Interviewer: The target is a DUF4174 domain-containing protein from Flavobacteriaceae: MGIGTMNSQAQSLGTLKWQNRIIILMDAAGDTQVRNAQLAAFKAVESELQERDLLIFCYNGRQLLNQDLTLSSYKIFGVDELSFQGVILLGKDGGVKLKEPFPVAPQRIFTLIDGMPMRRAELKRSGKH

The starting antibody Fv is: VH: EVQLQQSGAELVKPGASVKLSCTASGFTFTSYITHWVKQRPEQGLEWIGRINPKSGETKYDPKFQGKATITADTSSNSAYLQLSSLTSEDTAVYYCSRFRPFIGPAYWGQGTLVTVSA VL: DIQMTQSPSSLSASLGGKVTITCKASQDIDTGLAWYQHKPGKGPRLLIHYASELEPGIPSRFSGSGSGRDYSFSISNLEPEDIATYYCLQVYQLLTFGGGTKLEIK

In silico complex, binder last:
């Protein structure tokens, strides 16, 4: 018993600042086929996502969904029901680093991140170039 | 740089209509909702409504349905607020605003004063 | 529709003092709340979003807290430039401003 009473505290995405980079697949009342193709492209490179502390969420115009398309315990506010259908990348500082229409190649995201000062410092600490 | 430039002050008679403009620059106008806000000294700030410039879809606070009409012209990167059947209660400063994504209204026009006077 | 009840409507306080303003939502808004400073002749200035997250460049003497329906905003070490009207705004579902609080420093 408890399916309808999951005790998950609602949290803003801001609680992930300084821990994770965030990809949001924006799909407000859009073509889920295109969104799902984009999501599949990211799922195919899971280890590259994890190396960069990337989390993936989907926004369906009403709610934030986890990567597996279940309702997220994280919430976003100030979403203006944008007509934009595409990828938003948030840095660890919470700032928007990329906003591009679908499709976006995962390598585009990784190249962008790898050029950032914080990412270069992370790589130096781990002994990776 | 994000900018919202509003039309100049209006002096209008009761019963008339007025149309205010808000012209966007420094961002893709069709990618962002435009909001309108009313400011009266004694009543503070009130959200009027919003428009999606790409689709033309609008939403209004119930207090402004029938009073306010929000439109957009994508060719001029402009949103408009029309106020009808003006009364002294419509004397106010009117702001347009755009969200900072995931935050809320963060970019504001300079405001347009509307004075309704016999 | 979500209604926001802001208290008090006006405040008078001394320089260096502390004031607290509250907003109560008619329903749970899950920290979807922002605080604004408004001075005559200018558009509102965003101070805090998500109930407690301070905007870049805003002094740490401004703070916000709360959850559910109940939210607070405080200014400590009051300075003359803090004379303004302050508003909460719920951004959970559409937009609703609180009634505002006029702050005077005496």
């Amino acid at each position: 018993m408890g399916i309808g009473t999951m005790n998950s505290q609602a949290q803003s995405l801001g609680t992930l600042k300084w821990q994770n980079r965030i990809i949001i697949l924006m799909d407000a009342a859009g073509d889920t086929q295109v969104r799902n193709a984009q999501l599949a492209a990211f799922k195919a490179v899971e280890s590259e996502l994890q190396e960069r502390d990337l989390l993936i969420f989907c926004y369906n115009g009403r709610q934030l969904l986890n990567q597996d398309l279940t309702l997220s315990s994280y919430k976003i506010f100030g979403v203006d029901e944008l007509s934009f259908q595409g990828v938003i990348l948030l840095g660890k500082d919470g700032g928007v680093k990329l906003k591009e229409p679908f499709p976006v190649a995962p390598q585009r995201i990784f190249t962008l991140i790898d050029g950032m000062p914080m990412r270069r410092a992370e790589l130096k600490r781990s002994g990776k170039h | 740089e994000v900018q919202l430039q509003q039309s100049g002050a209006e002096l209008v008679k009761p019963g008339a209509s007025v149309k205010l403009s808000c012209t966007a620059s420094g961002f893709t106008f069709t990618s962002y909702i435009t909001h309108w806000v009313k400011q009266r000294p004694e009543q503070g700030l009130e959200w009027i409504g919003r428009i999606n410039p790409k689709s033309g879809e609008t939403k209004y606070d119930p207090k402004f349905q029938g009073k306010a009409t929000i439109t957009a012209d994508t060719s001029s990167n402009s949103a408009y607020l029309q106020l009808s059947s003006l009364t002294s209660e419509d004397t106010a400063v009117y702001y347009c605003s755009r969200f900072r994504p995931f935050i809320g209204p963060a970019y504001w026009g300079q405001g347009t004063l509307v004075t309704v006077s016999a | 529709d979500i209604q926001m009840t802001q208290s008090p409507s006006s405040l008078s306080a001394s320089l260096g003092g502390k004031v607290t303003i509250t907003c109560k939502a008619s329903q749970d808004i899950d920290t979807g709340l922002a605080w604004y400073q408004h001075k005559p002749g200018k558009g509102p200035r965003l101070l805090i979003h998500y109930a407690s997250e301070l905007e870049p460049g805003i002094p740490s003497r401004f703070s916000g807290s709360g959850s559910g329906r109940d939210y607070s905003f405080s200014i400590s070490n009051l300075e003359p430039e803090d004379i303004a009207t302050y508003y909460c705004l719920q951004v959970y579902q559409l937009l609703t401003f609180g009634g505002g609080t006029k702050l005077e420093i005496k």

Designer: Every structure and outcome here is a computed prediction, and none comes from a binding measurement.

Interviewer: Numbering each chain sequentially, the first trial puts arginine in place of heavy Ile33 and leucine in place of light Tyr50. What happens?

Designer: Heavy Ile33 rests against target Asp80, while light Tyr50 touches target Ser12 and Phe77 and hydrogen-bonds to the latter's backbone. The pair ranks lower than the starting design, which remains the incumbent. No reliable pose emerges. Leucine cannot make that hydrogen bond, but either substitution could be responsible.

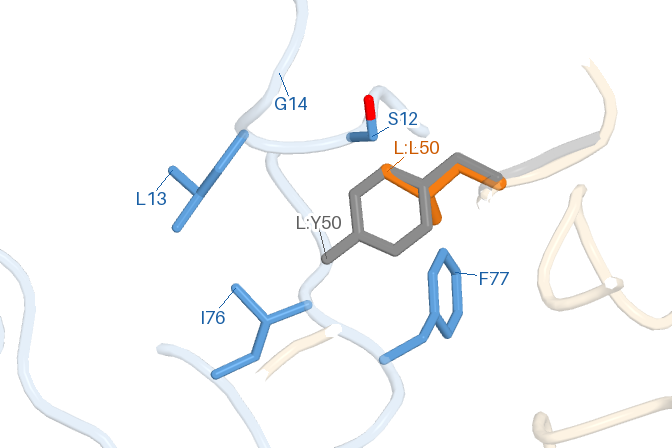
Leucine (orange) in place of light Tyr50 (gray), overlaid on the earlier pose, with target Ser12, Ile76 and Phe77 in blue. Only one of the repeated predictions is pictured each time, with dashes for its possible hydrogen bonds; only those that persist from model to model count as bonds in the text.

Interviewer: What about serine in place of heavy Phe99, with glycine in place of light Thr31?

Designer: Heavy Phe99, in CDR-H3, lies against target Gly78 and Asp80, and light Thr31 only grazes target Phe77. This variant ranks lower, and its placement is uncertain. Serine probably leaves a gap where the ring sits, though glycine may also loosen CDR-L1.

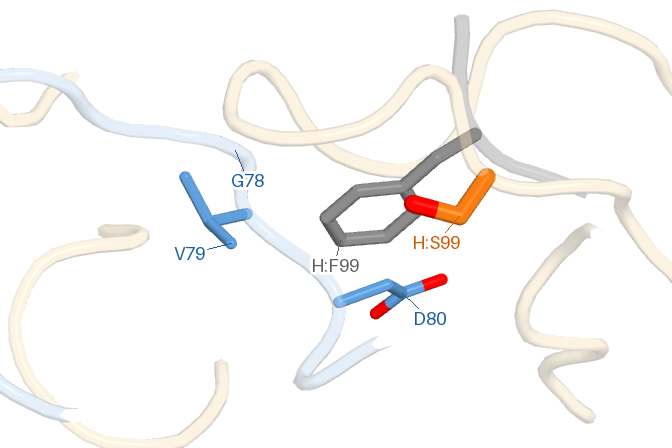
Serine in place of heavy Phe99, overlaid on the earlier pose, with target Gly78, Val79 and Asp80.

Interviewer: And arginine in place of heavy Phe99, alone?

Designer: Replacing that same ring over target Gly78 and Asp80 ranks lower, with no dependable pose. Arginine could in principle pair with the aspartate, so I infer that the ring's fit matters more here than a complementary charge.

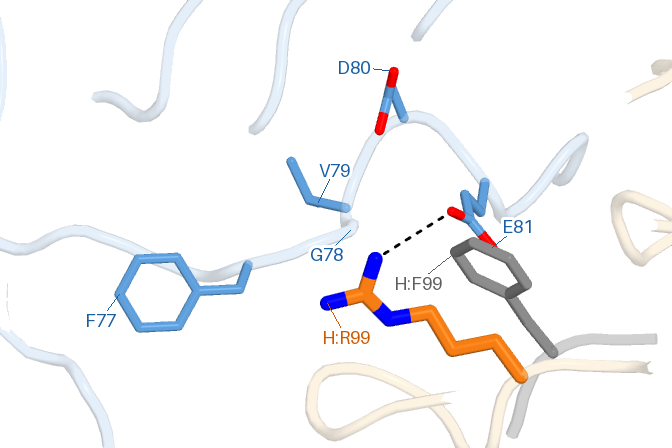
Arginine in place of heavy Phe99, with target Phe77 through Glu81.

Interviewer: How does leucine in place of heavy Ile103 fare?

Designer: This CDR-H3 isoleucine just brushes target Phe77 and Gly78. Leucine ranks lower, and the complex is not confidently modelled. Such faint contacts do not explain the result.

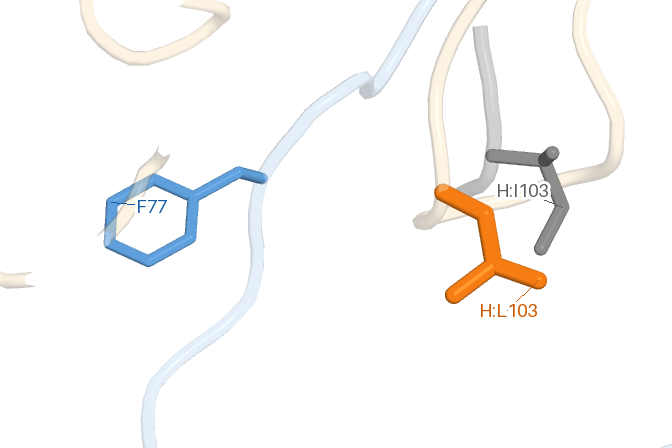
Leucine in place of heavy Ile103, with target Phe77.

Interviewer: Next come phenylalanine in place of heavy Tyr32 and valine in place of heavy Phe99.

Designer: Heavy Tyr32, in CDR-H1, has no consistent target contact, while heavy Phe99 covers target Gly78 and Asp80. Together the substitutions rank far lower and give no trustworthy pose. Losing the ring at heavy 99 is a plausible cause, but the missing tyrosine hydroxyl may contribute.

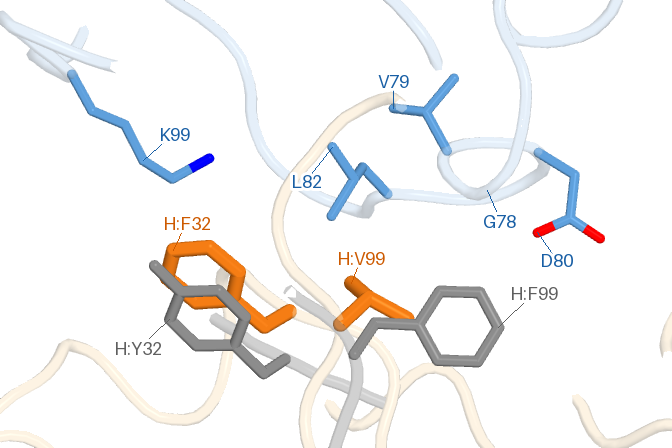
Valine in place of heavy Phe99 and phenylalanine in place of heavy Tyr32, with target Gly78, Asp80, Leu82 and Lys99.

Interviewer: What does threonine in place of heavy Ile103 do?

Designer: The isoleucine, again, is only in glancing contact with target Phe77 and Gly78. The design ranks lower, without a settled pose. Threonine keeps the branching near the backbone and leucine keeps the hydrophobicity, so the loop may need both to hold its shape.

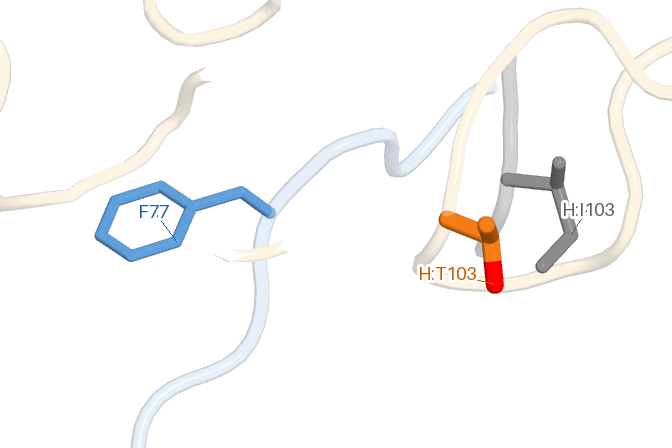
Threonine in place of heavy Ile103, with target Phe77.

Interviewer: Now take lysine in place of light Tyr50 and phenylalanine in place of light Val91.

Designer: Light Tyr50, in CDR-L2, contacts target Ser12 and Phe77, including the backbone hydrogen bond. Light Val91, in CDR-L3, scarcely reaches target Phe77 and Gly78. This pair ranks far higher and becomes the incumbent.

The pose shifts. Light Phe91 presses against target Phe77 and Gly78, while light Lys50 finds no steady partner. Heavy Ser31 gains hydrogen bonds to target Ser83 and, backbone to backbone, Leu82, and heavy Tyr32 meets target Glu81. Heavy Phe102 loses target Ile24, and light Glu53 loses its bond to target Ser12. Adding one ring and removing another may let the antibody seat better, but neither substitution can be credited alone.

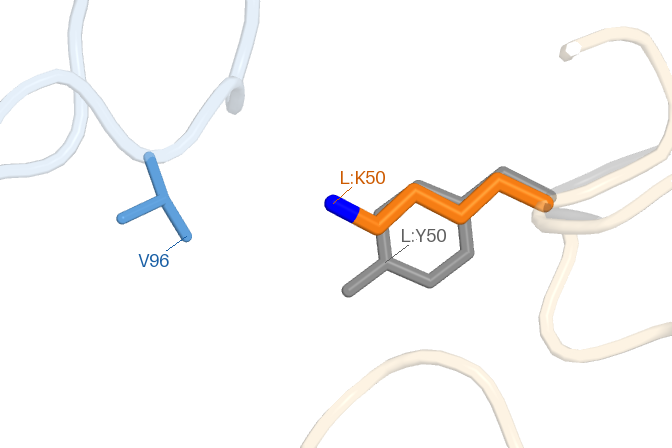
Lysine in place of light Tyr50, with the old binder overlaid on the new pose and target Val96 shown.

Interviewer: On that incumbent, what about leucine in place of heavy Tyr32 and tyrosine in place of heavy Phe99?

Designer: Heavy Tyr32 now leans on target Glu81, and heavy Phe99 still covers target Gly78 and Asp80. The result ranks far lower, with no convincing pose. There may be no room for even a hydroxyl at heavy 99, although the leucine clouds that reading.

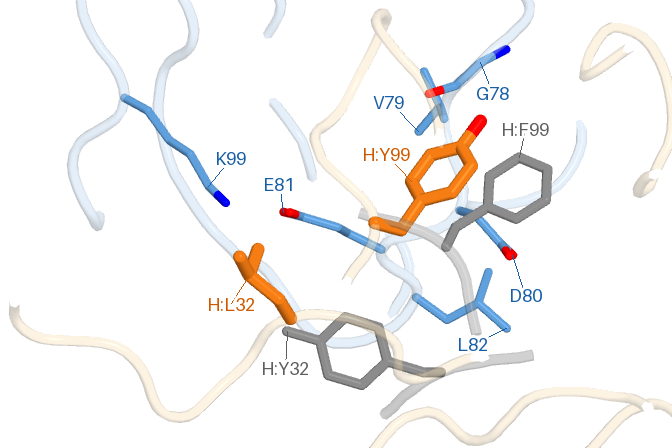
Tyrosine in place of heavy Phe99 and leucine in place of heavy Tyr32, with target Gly78 through Leu82 and Lys99.

Interviewer: And leucine in place of both heavy Phe102 and light Phe91?

Designer: Heavy Phe102 sits among target Ile76, Val79 and Ile88, its backbone hydrogen-bonded to that of target Gly78. Light Phe91 lies on target Phe77 and Gly78. The double substitution ranks far lower.

Heavy Leu102 keeps the same partners, but light Leu91 only skims target Phe77. Light Asp30 moves its hydrogen bond to the backbone of target Ser12, and light Glu53 gains a salt bridge with target Lys17. The smaller side chains probably fill the hydrophobic surface less well, though their shares cannot be separated.

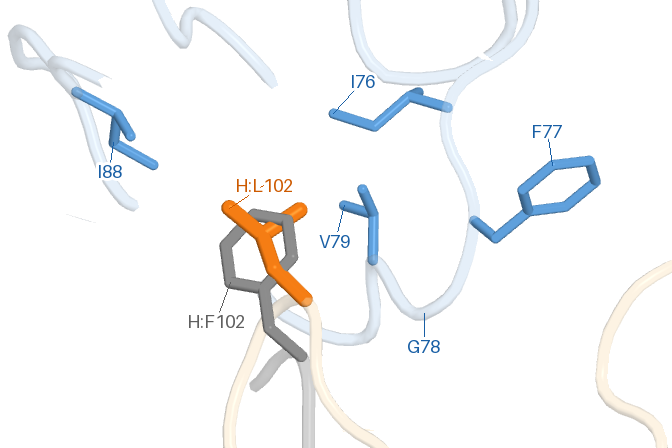
Leucine in place of heavy Phe102, with target Ile76 through Val79 and Ile88.

Interviewer: What comes of tyrosine in place of light Thr31?

Designer: The threonine hardly touches target Lys17 in this pose. Tyrosine ranks about level with the incumbent and is not kept. It does lie against that lysine, but the contact apparently adds little.

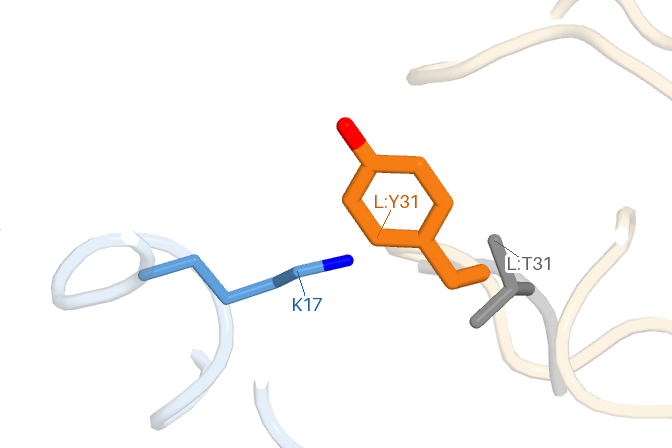
Tyrosine in place of light Thr31, with target Lys17.

Interviewer: How about histidine in place of heavy Phe102?

Designer: This is the ring amid target Ile76, Val79 and Ile88. With histidine, the design ranks lower. The backbone bond to target Gly78 survives, as do contacts with target Val79 and Ile88, but the one with Ile76 goes. A smaller, more polar ring seems a poorer match for this aliphatic patch.

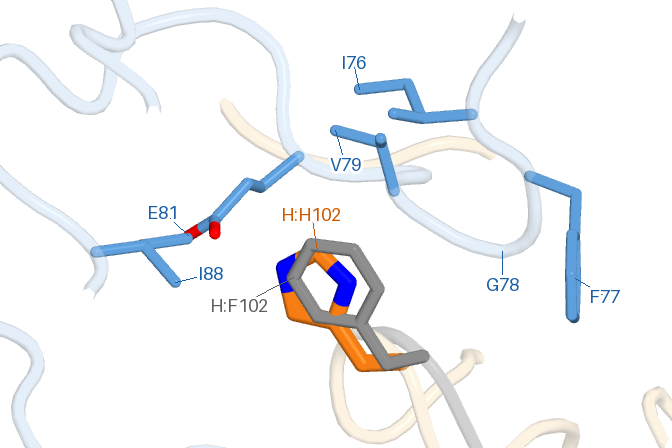
Histidine in place of heavy Phe102, with target Ile76, Gly78, Val79 and Ile88.

Interviewer: The next trial has asparagine in place of heavy Tyr32 and leucine in place of light Glu53.

Designer: Heavy Tyr32 touches target Glu81, and light Glu53 has no stable contact at this stage. The combination ranks higher, so both are carried forward.

Heavy Asn32 meets target Asp80 and hydrogen-bonds to target Glu81, while light Leu53 reaches target Asp93. Heavy Pro53 now touches target Leu82, heavy Lys54 bonds to that leucine's backbone, and heavy Pro101 touches target Ile88. Heavy Ser31 gives up its bond to target Ser83, and light Asp30 its packing against target Ser12. The gain could reflect the new hydrogen bonds, the removal of a negative charge near target Asp93, or both.

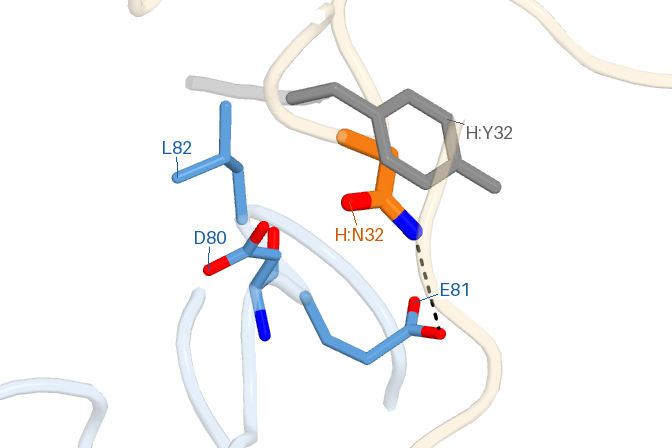
Asparagine in place of heavy Tyr32, with target Asp80, Glu81 and Leu82.

Interviewer: What happens with tyrosine in place of heavy Asn32 and leucine in place of light Phe91?

Designer: The asparagine engages target Asp80 and Glu81, and the phenylalanine target Phe77 and Gly78. The ranking is essentially unchanged, and the incumbent stays.

Heavy Tyr32 also hydrogen-bonds to target Glu81, and light Leu91 keeps target Phe77. The recent contacts of heavy Pro53, Lys54 and Pro101 disappear. In exchange, heavy Ser31 bonds to target Ser83, heavy Arg50 forms a salt bridge with target Asp80, and heavy Phe102 reaches target Met26. These changes may cancel out. Since light Leu91 is tolerated here, heavy Leu102 looks the likelier cause of the earlier double-leucine drop, though the backgrounds differ.

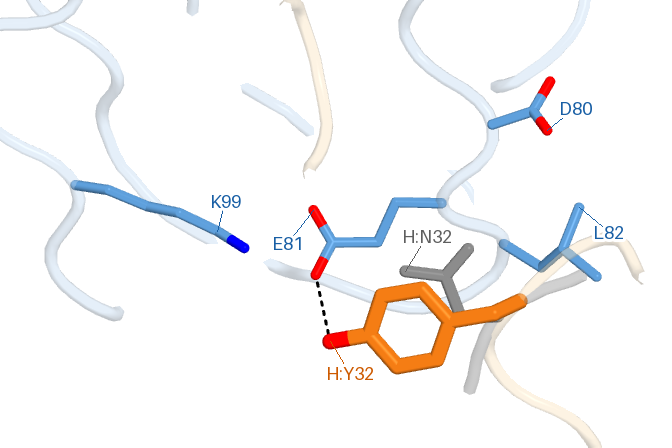
Tyrosine in place of heavy Asn32, with target Asp80, Glu81, Leu82 and Lys99.

Interviewer: And tyrosine in place of light Thr31 on the present incumbent?

Designer: Here the threonine makes no lasting contact. This time the substitution ranks higher and is kept. The ring lies against target Gly14 and Lys17, while neighbouring light Asp30 gains packing with target Ser12 and a hydrogen bond to the backbone of target Gly14. The intervening substitutions may position CDR-L1 to use the larger side chain, so a neutral change can be worth revisiting.

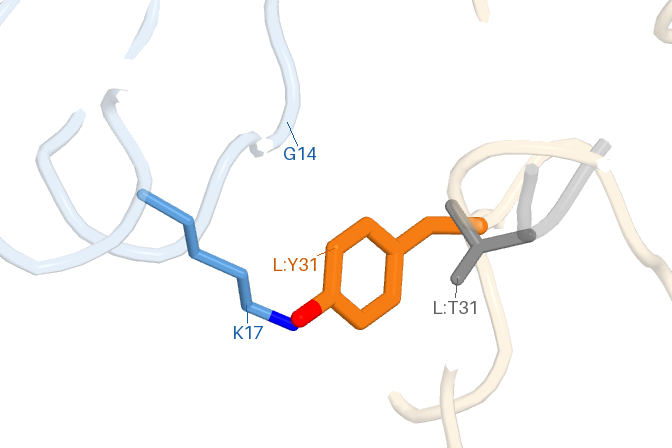
Tyrosine in place of light Thr31, with target Gly14 and Lys17.

Interviewer: Which design is best overall?

Designer: That one, which ranks far higher than the start and has a confidently predicted interface. It carries heavy Asn32 with light Tyr31, Lys50, Leu53 and Phe91: VH: EVQLQQSGAELVKPGASVKLSCTASGFTFTSNITHWVKQRPEQGLEWIGRINPKSGETKYDPKFQGKATITADTSSNSAYLQLSSLTSEDTAVYYCSRFRPFIGPAYWGQGTLVTVSA VL: DIQMTQSPSSLSASLGGKVTITCKASQDIDYGLAWYQHKPGKGPRLLIHKASLLEPGIPSRFSGSGSGRDYSFSISNLEPEDIATYYCLQFYQLLTFGGGTKLEIK

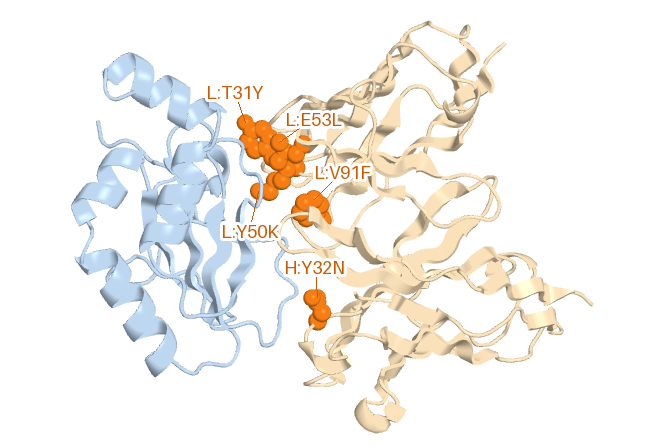
The whole final complex, with the target pale blue, the binder pale orange and side chains that differ from the start as orange spheres.

Interviewer: So what does this target want from a binder?

Designer: The predictions favor aromatic packing around the target loop from Lys75 to Ser83. Heavy Phe99 covers target Gly78 and Asp80. Heavy Phe102 bonds to the backbone of target Gly78 and, in the final model, nestles among target Ile24, Ile76, Val79, Ile88, Leu90 and Val96. Light Phe91 and Tyr92 both meet target Phe77.

Around that core they favor hydrogen bonds: heavy His35 to target Asp80, asparagine or perhaps tyrosine at heavy 32 to target Glu81, and heavy Ser31, Ile33 and Lys54 to the loop's backbone. Light Asp30 and Tyr31 cover the target stretch from Ser12 to Lys17. Light Leu53 touches target Asp93, and light Lys50 ends up bonded to the backbone of target Gly94, though neither is tested alone.

The predictions argue against replacing heavy Phe99, making heavy Phe102 smaller or more polar, and disturbing heavy Ile103, however slight its contact with the target appears.